# Designing an antibody against a Paenibacillus DUF2642 protein

How does an antibody cover a surface where oily and charged side chains sit side by side? The site on our target, a DUF2642 domain-containing protein from Paenibacillus, posed that problem: its strands and loops mixed tryptophan, tyrosine and valine with lysine, arginine and glutamate. Burying nonpolar groups usually pays, while stripping water from a charge carries a cost.

The target sequence: MKYKIEIRKAIEGSLQLYVRTLESNYTGIAATSQDTTRLKLVTKEGAVWIPIHEINHVSTVLTIKTQKNDLDHK

The starting antibody Fv: VH: EVKLEESGGGLVQPGGSLKLSCAASGFIIDDSDMSWVRQTPDKRLELVAATLAGSDLTYYPDSVKGRFTISRDRAKNTLYLQMSSLKSEDTAMYYCTRRIESSYVGVMYWGQGTLVTVSA VL: DIVMTQSQKFMSTSVGDRVTVTCKASQNVFKLLAWYQQKPGQSPKGLIYSATNRASGVPDRFIGSGSGTDFTLTISNVQSGDLAEYFCQQGFKILFTFGAGTKLELK

Predicted structure:
């Protein structure tokens, strides 16, 4: 799989990913899932599970903060 | 054995509030994506609240956003649904559900349900 | 929202028949599609997950198929115990949605 290492690192680091499939694109925080055949992406509006074999582009989105506090939940 | 036991349903007037509980056993509630699904008298199923495993993030459909709040008590292994500003269209059987995150995403375990009736 | 459409509200059948219940998603849900069986007075019971996989204890005469937007549940050799309501559900998004259900009845 082309993006195995990048996806694994993003999950381990809870990084924001930009992901494209043939029909759609998705942006979200990579999250752990027990189903290793799918990538879980978490957003403020929801979460999606994208089959990894359907992914044809992955890149890490660098977050540029512009005066936001951390989203720390204690 | 996995069990989900809902409670707290009842008869309430429009505009009222009610808090549902779901006691979970056989698994750690914080390890699963949990949700509340209701079945209205016409048998339609609708998710009304969801929360992600190990997270404080919560999600709601527009039909209940601002009126319903999902939460969990990790120490009691219990899921809650706080409902406010209740309407007659909220009358339904309310199920606590657990999403399976193993190799087979999409299958849910369901509790027995607790009935909420909103009637003037 | 992803709309799940079960175009047949009722289906009449006889014991021993083969029936096919259909479900359409308004957008690609890949294979993140589940089927549930519900009998009167009971909670829904999981039948099929990931579009094609039977849940534990489900007889092999229940066959799920499809991917993307078009899905079917085929019940071969229908038994009287299969007379129930069947719902599809997309699990692609956390705010998952259900079809309106298809009730299987005896002729």
């Amino acid at each position: 799989m082309k993006y195995k290492i990048e996806i694994r690192k993003a999950i381990e680091g809870s990084l924001q990913l930009y992901v494209r499939t043939l029909e759609s694109n998705y942006t979200g925080i990579a999250a752990t899932s027990q189903d290793t055949t799918r990538l879980k992406l978490v957003t403020k509006e929801g979460a999606v599970w994208i089959p990894i074999h359907e992914i044809n582009h992955v890149s890490t989105v660098l977050t540029i903060k512009t005066q936001k506090n951390d989203l720390d939940h204690k | 054995e996995v069990k989900l036991e809902e409670s707290g349903g009842g008869l309430v007037q429009p505009g009222g509030s009610l808090k549902l509980s779901c006691a979970a056993s056989g698994f750690i509630i914080d390890d699963s994506d949990m949700s509340w699904v209701r079945q209205t008298p016409d048998k339609r199923l609708e998710l009304v609240a969801a929360t992600l495993a190990g997270s404080d993030l919560t999600y709601y459909p527009d039909s209940v956003k601002g009126r319903f709040t999902i939460s969990r008590d990790r120490a009691k292994n219990t899921l809650y649904l706080q409902m406010s500003s209740l309407k007659s269209e909220d009358t339904a059987m309310y199920y606590c559900t657990r999403r399976i995150e193993s190799s087979y995403v999409g299958v849910m375990y369901w509790g027995q349900g607790t009935l909420v009736t909103v009637s003037a | 929202d992803i709309v799940m459409t079960q175009s047949q509200k009722f289906m009449s059948t006889s014991v021993g028949d083969r029936v096919t219940v259909t479900c359409k998603a308004s957008q690609n849900v890949f294979k993140l599609l589940a089927w549930y069986q519900q009998k009167p007075g009971q909670s829904p019971k999981g039948l099929i997950y990931s579009a094609t996989n039977r849940a534990s204890g489900v007889p092999d005469r229940f066959i799920g198929s499809g991917s993307g937007t078009d899905f079917t549940l085929t019940i071969s050799n229908v038994q009287s115990g299969d007379l129930a309501e069947y719902f599809c559900q997309q699990g692609f998004k956390i705010l998952f949605t259900f079809g309106a259900g298809t009730k299987l009845e005896l002729k």

H: and L: mark heavy- and light-chain residues, numbered sequentially along each chain, and target residues have no prefix. Every structure and outcome here was computed, and none was measured. A script chose the mutations, and each trial was compared with the parent sequence, the best design up to that point.

## 1. L:N28R and L:L95H

We began with two peripheral residues. L:N28, in CDR-L1, only grazed E23, and L:L95, in CDR-L3, had no lasting contact with the target.

The double mutant was far less likely to bind, by the model, and could not be placed reliably. The original contacts did not explain this, and neither mutation could be blamed individually.

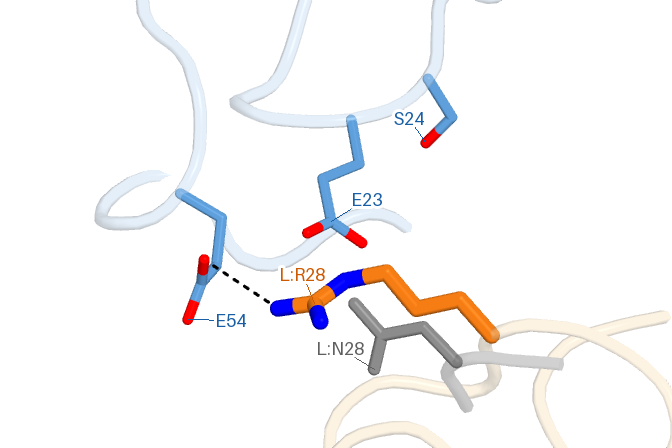
L:N28R near E23, S24 and E54, with the old side chain in gray, the new one in orange and target residues in blue. The close-ups each come from a single predicted structure, whose polar contacts are dashed; the text goes by what most predictions agree on, which may be fewer bonds.

## 2. L:L32F and L:F92S

L:L32, in CDR-L1, rested against R38 and W49. L:F92, in CDR-L3, lay against Y26, V48 and W49, and its backbone hydrogen-bonded to that of W49.

Together the mutations were predicted to impair binding severely, leaving no dependable arrangement of the complex. Serine may have left a hollow, or phenylalanine may have crowded position 32.

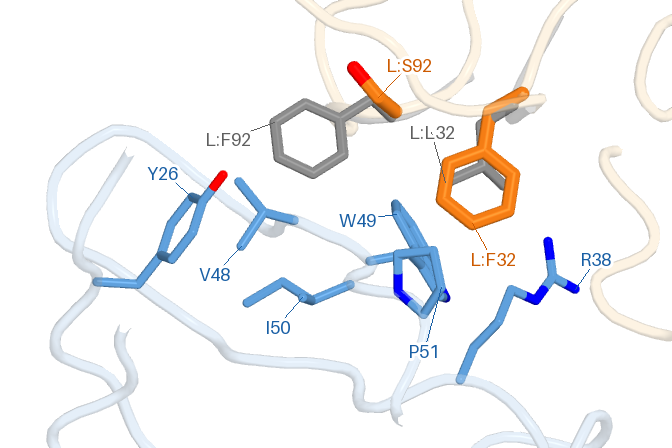
L:F92S and L:L32F among Y26, R38, V48 and W49.

## 3. H:L52I and L:F92Y

H:L52, in CDR-H2, sat against V42 and A47. Here its branch point moved, while the L:F92 ring beside Y26, V48 and W49 received a hydroxyl.

Conservative as they looked, these changes were predicted to weaken binding greatly, and the antibody's position became uncertain. Either patch might have been sensitive to shape, but this trial could not separate them.

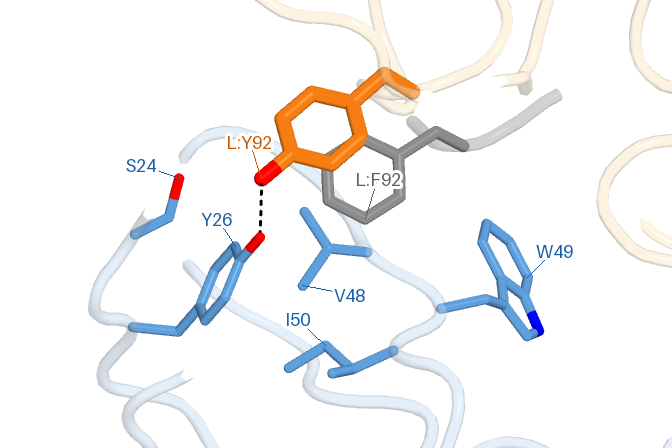
L:F92Y beside Y26, V48 and W49.

## 4. L:L32N

Next, the leucine against R38 and W49 became asparagine, similar in size but polar.

This mutation was predicted to improve binding and entered the parent sequence. L:N32 stayed against R38 and hydrogen-bonded both to it and to the W49 backbone. The amide probably satisfied polar groups that leucine could only cover.

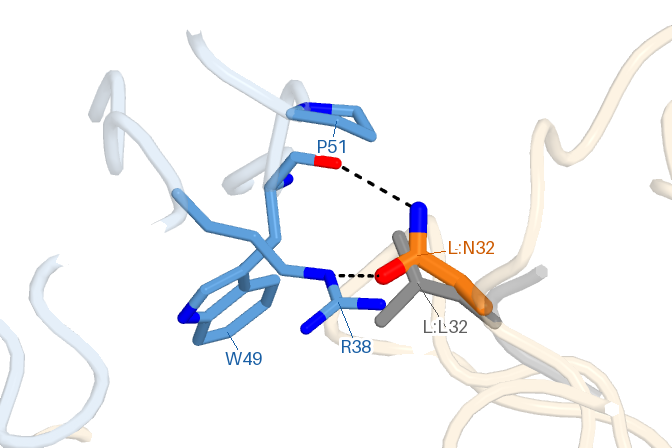
L:L32N with R38, W49 and P51.

## 5. H:D33S

H:D33, in CDR-H1, formed a salt bridge with K40. Serine shortened the side chain and removed its charge.

By the model, the variant was much less likely to bind, and no trustworthy complex emerged. K40 probably needed a carboxylate here, which a short, neutral hydroxyl could not replace.

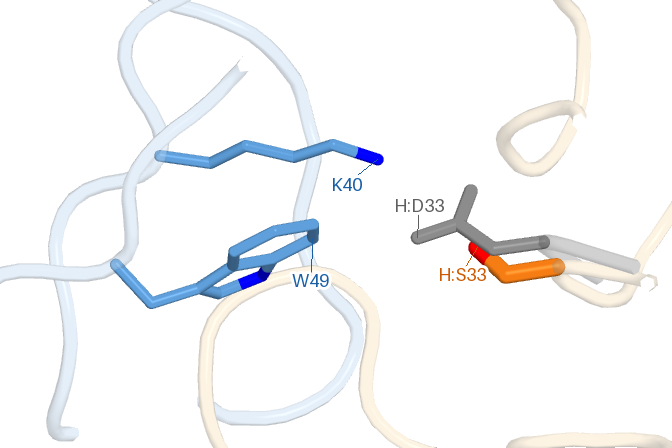
H:D33S near K40 and W49, laid onto the parent's pose.

## 6. L:N32R

Back in CDR-L1, arginine replaced the asparagine that hydrogen-bonded to R38 and the W49 backbone.

A large loss of binding strength was predicted, with no reliable placement on the target. A long, positive side chain probably fitted poorly beside R38, itself positive. Polarity alone was apparently insufficient.

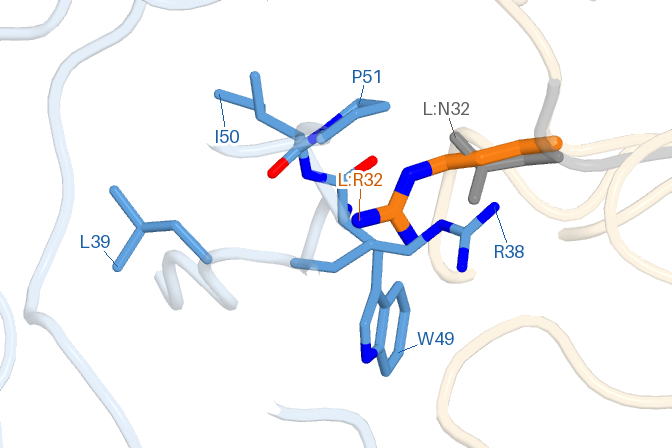
L:N32R near R38, W49 and P51, laid onto the parent's pose.

## 7. L:N32L and L:K93R

This trial returned the hydrogen-bonding L:N32 to leucine and changed L:K93, a CDR-L3 residue that just brushed A47, V48 and W49.

The pair was predicted to weaken binding. Leucine again leaned on R38 and W49 without the hydrogen bonds, while L:R93 settled against V48. Given trial 4, losing the amide was the likely cause, though the arginine's own effect remained unknown.

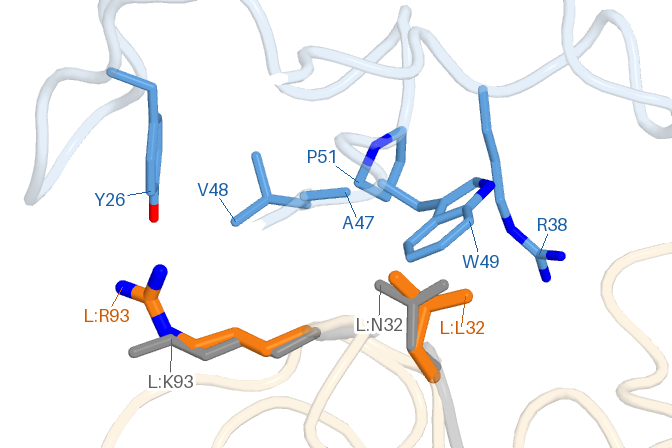
L:N32L and L:K93R with R38, A47, V48 and W49.

## 8. L:F92R

What about a charge in place of the ring that met Y26, V48 and W49?

Arginine was predicted to impair binding heavily, and the model found no convincing complex. Although arginine can stack on aromatic rings, it probably matched this largely nonpolar patch poorly and was costly to bury.

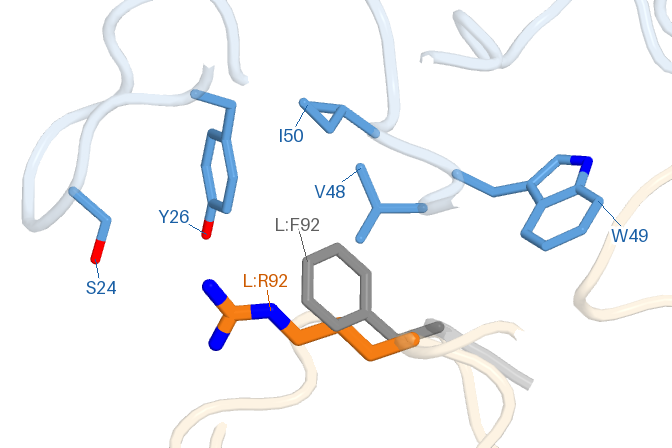
L:F92R near Y26, V48 and W49, laid onto the parent's pose.

## 9. H:L52W

The leucine covering V42 and A47 became tryptophan, still hydrophobic but considerably larger.

This made the antibody far less likely to bind, by the model, and left its placement unresolved. The rigid indole probably exceeded the space that leucine had occupied.

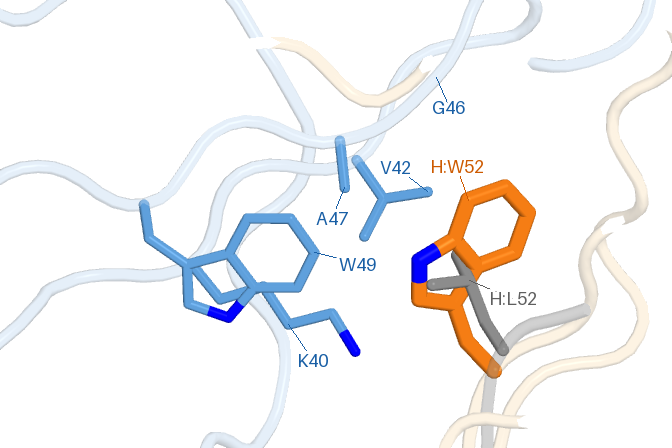
H:L52W beside K40, V42, A47 and W49.

## 10. H:L57P

Further along CDR-H2, H:L57 made only glancing contact with V42 and T43.

Proline was predicted to impair binding, though less drastically than the preceding mutation. It kept no regular contact with the target. Since little contact was lost, its constrained backbone may also have disturbed the loop carrying H:L52 and H:Y59.

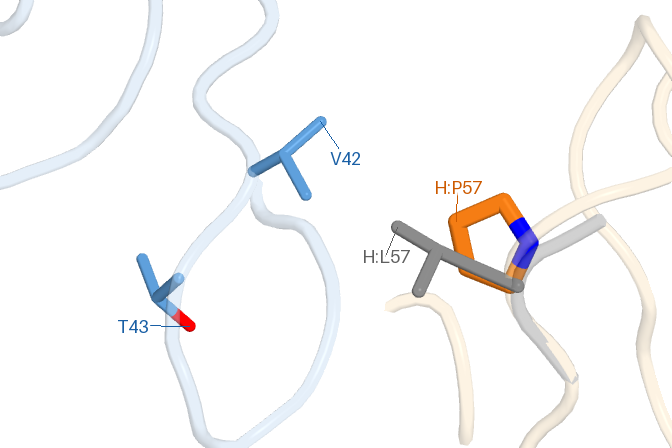
H:L57P near V42 and T43.

## 11. L:F92Y

Tyrosine now replaced L:F92, against Y26, V48 and W49, with no accompanying mutation.

The hydroxyl alone was predicted to weaken binding sharply, and the complex could not be modelled with confidence. The ring's tip may have lacked room or a hydrogen-bond partner. This mutation could therefore have accounted for trial 3, leaving H:L52I unjudged.

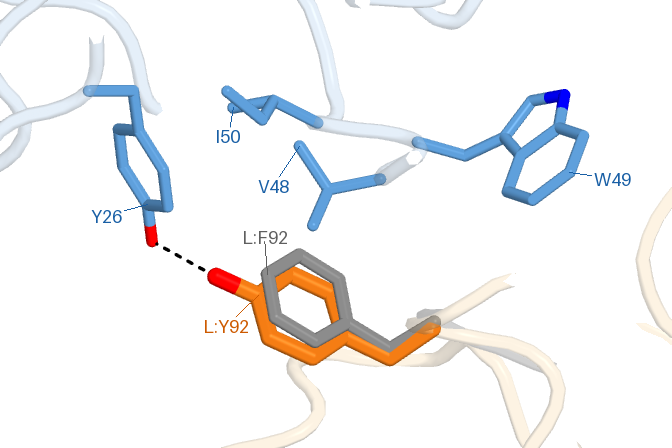
L:F92Y with Y26, V48, W49 and I50.

## 12. H:M108L and L:F30Y

H:M108, in CDR-H3, had no persistent target contact. L:F30, in CDR-L1, lay across T21, P51 and E54.

The combination was predicted to strengthen binding, and both mutations joined the parent sequence. L:Y30 kept the ring's contacts, reached Y26, and hydrogen-bonded to T21 and Y26, while H:L108 stayed clear of the target. Elsewhere, H:V105 gained contact with D35, while H:E101 eased away from Q34 and L:N32 lost its close packing with R38.

Unlike position 92, position 30 evidently offered partners for a hydroxyl. That was a plausible source of the gain, but neither mutation was tested alone.

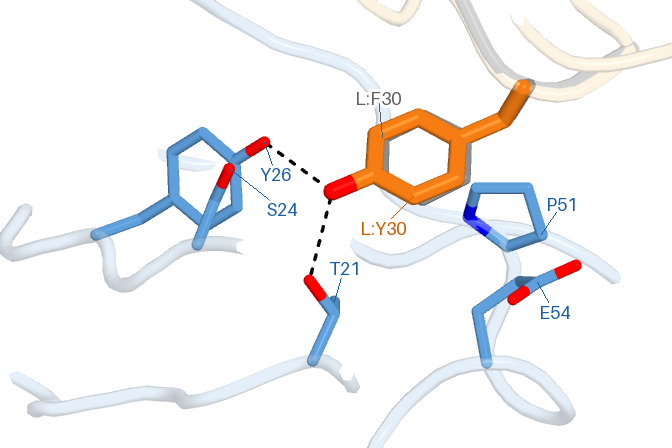
L:F30Y with T21, Y26, P51 and E54.

## 13. H:L52D

Aspartate put a negative charge where leucine had met V42 and A47, not far from K40.

The variant was much less likely to bind, by the model, even though H:D52 formed a salt bridge with K40. The V42 and A47 contacts disappeared, and H:Y59 lost contact with E45. With H:D33 already pairing with K40, another carboxylate probably could not repay the lost nonpolar packing. Taken with tryptophan, this suggested that both size and hydrophobicity mattered.

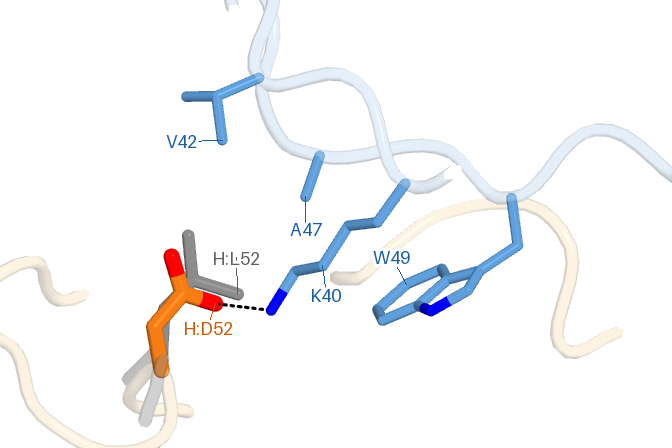
H:L52D with K40, V42 and A47.

## 14. L:I94N

L:I94, in CDR-L3, nestled against G46, A47 and W49, and shared a backbone hydrogen bond with A47.

Asparagine was predicted to impair binding profoundly, yielding no credible bound arrangement. The amide that suited position 32 probably found a mostly nonpolar surface here, with little to compensate for losing water.

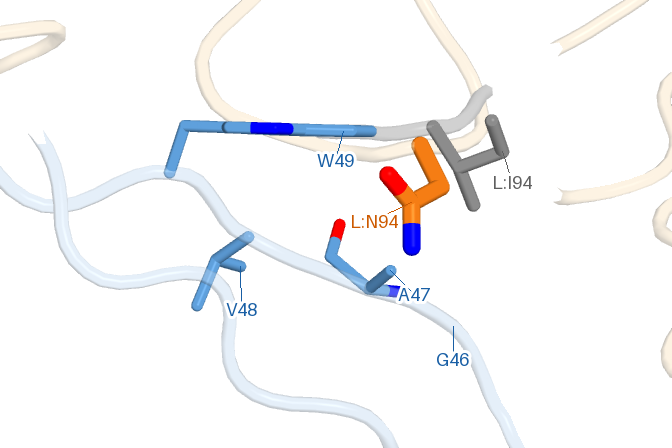
L:I94N near G46, A47 and W49, laid onto the parent's pose.

## 15. L:G91A

L:G91, in CDR-L3, lay at the very edge of contact with W49. Alanine added a methyl group.

The change was predicted to improve binding and was kept. Contact with W49 remained marginal, so the interface offered no explanation. Alanine may have steadied the loop presenting L:F92 and L:I94.

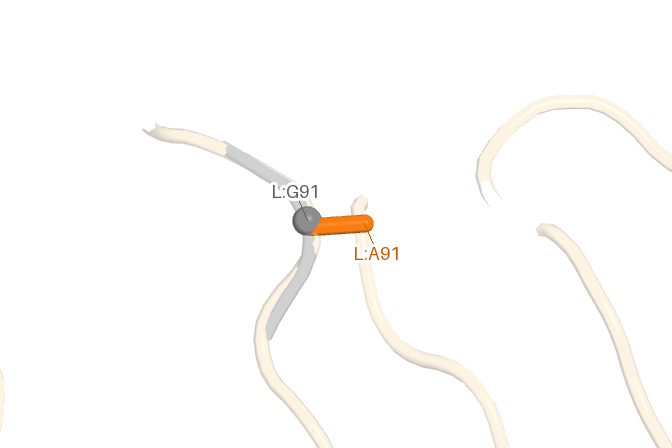
L:G91A, with no target residue close enough to be drawn.

## What the target asked of a binder

The best design came from trial 15 and carried L:L32N, H:M108L, L:F30Y and L:G91A. By the model, it was far more likely to bind than the starting antibody, and its interface was confidently predicted.

The final sequence: VH: EVKLEESGGGLVQPGGSLKLSCAASGFIIDDSDMSWVRQTPDKRLELVAATLAGSDLTYYPDSVKGRFTISRDRAKNTLYLQMSSLKSEDTAMYYCTRRIESSYVGVLYWGQGTLVTVSA VL: DIVMTQSQKFMSTSVGDRVTVTCKASQNVYKNLAWYQQKPGQSPKGLIYSATNRASGVPDRFIGSGSGTDFTLTISNVQSGDLAEYFCQQAFKILFTFGAGTKLELK

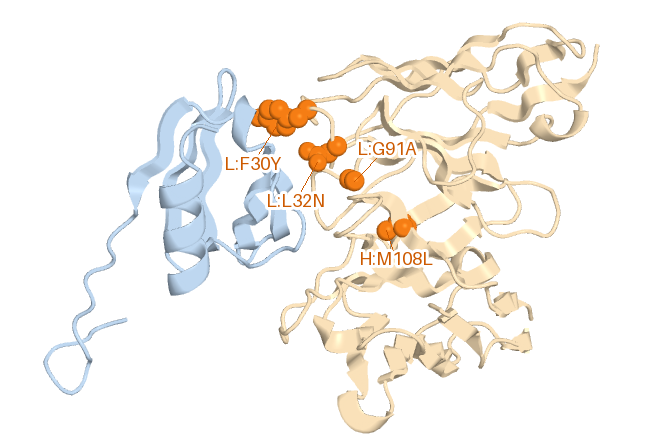
The whole final complex, with the target in pale blue, the antibody in pale orange and side chains that differ from the start as orange spheres.

The predictions favored a nonpolar core, with CDR-L3 hydrogen-bonded backbone to backbone at A47 and W49. That meant phenylalanine at L:92 against Y26, V48 and W49, isoleucine at L:94 against G46, A47 and W49, and leucine at H:52 over V42 and A47.

Around that core, they favored precisely matched polar groups: aspartate at H:33 for K40, and a compact amide at L:32 for R38 and the W49 backbone. Tyrosine at L:30 paired with T21 and Y26, although its benefit was seen only alongside H:M108L. Alanine was preferred to glycine at L:91.

Other contacts completed the final interface without being tested in isolation. H:Y59 met T43, E45 and G46, H:R99 lay against W49, H:E101 hydrogen-bonded along S33 to D35, and H:V105 touched D35. L:N28 and L:S50 hydrogen-bonded to E23 and R38, respectively.

The predictions argued against charge or even a hydroxyl at L:92, an amide at L:94, bulk or negative charge at H:52, arginine at L:32, proline at H:57, and removing the charge at H:33. Overall, they favored polar groups where a partner was within reach and the nonpolar packing stayed intact.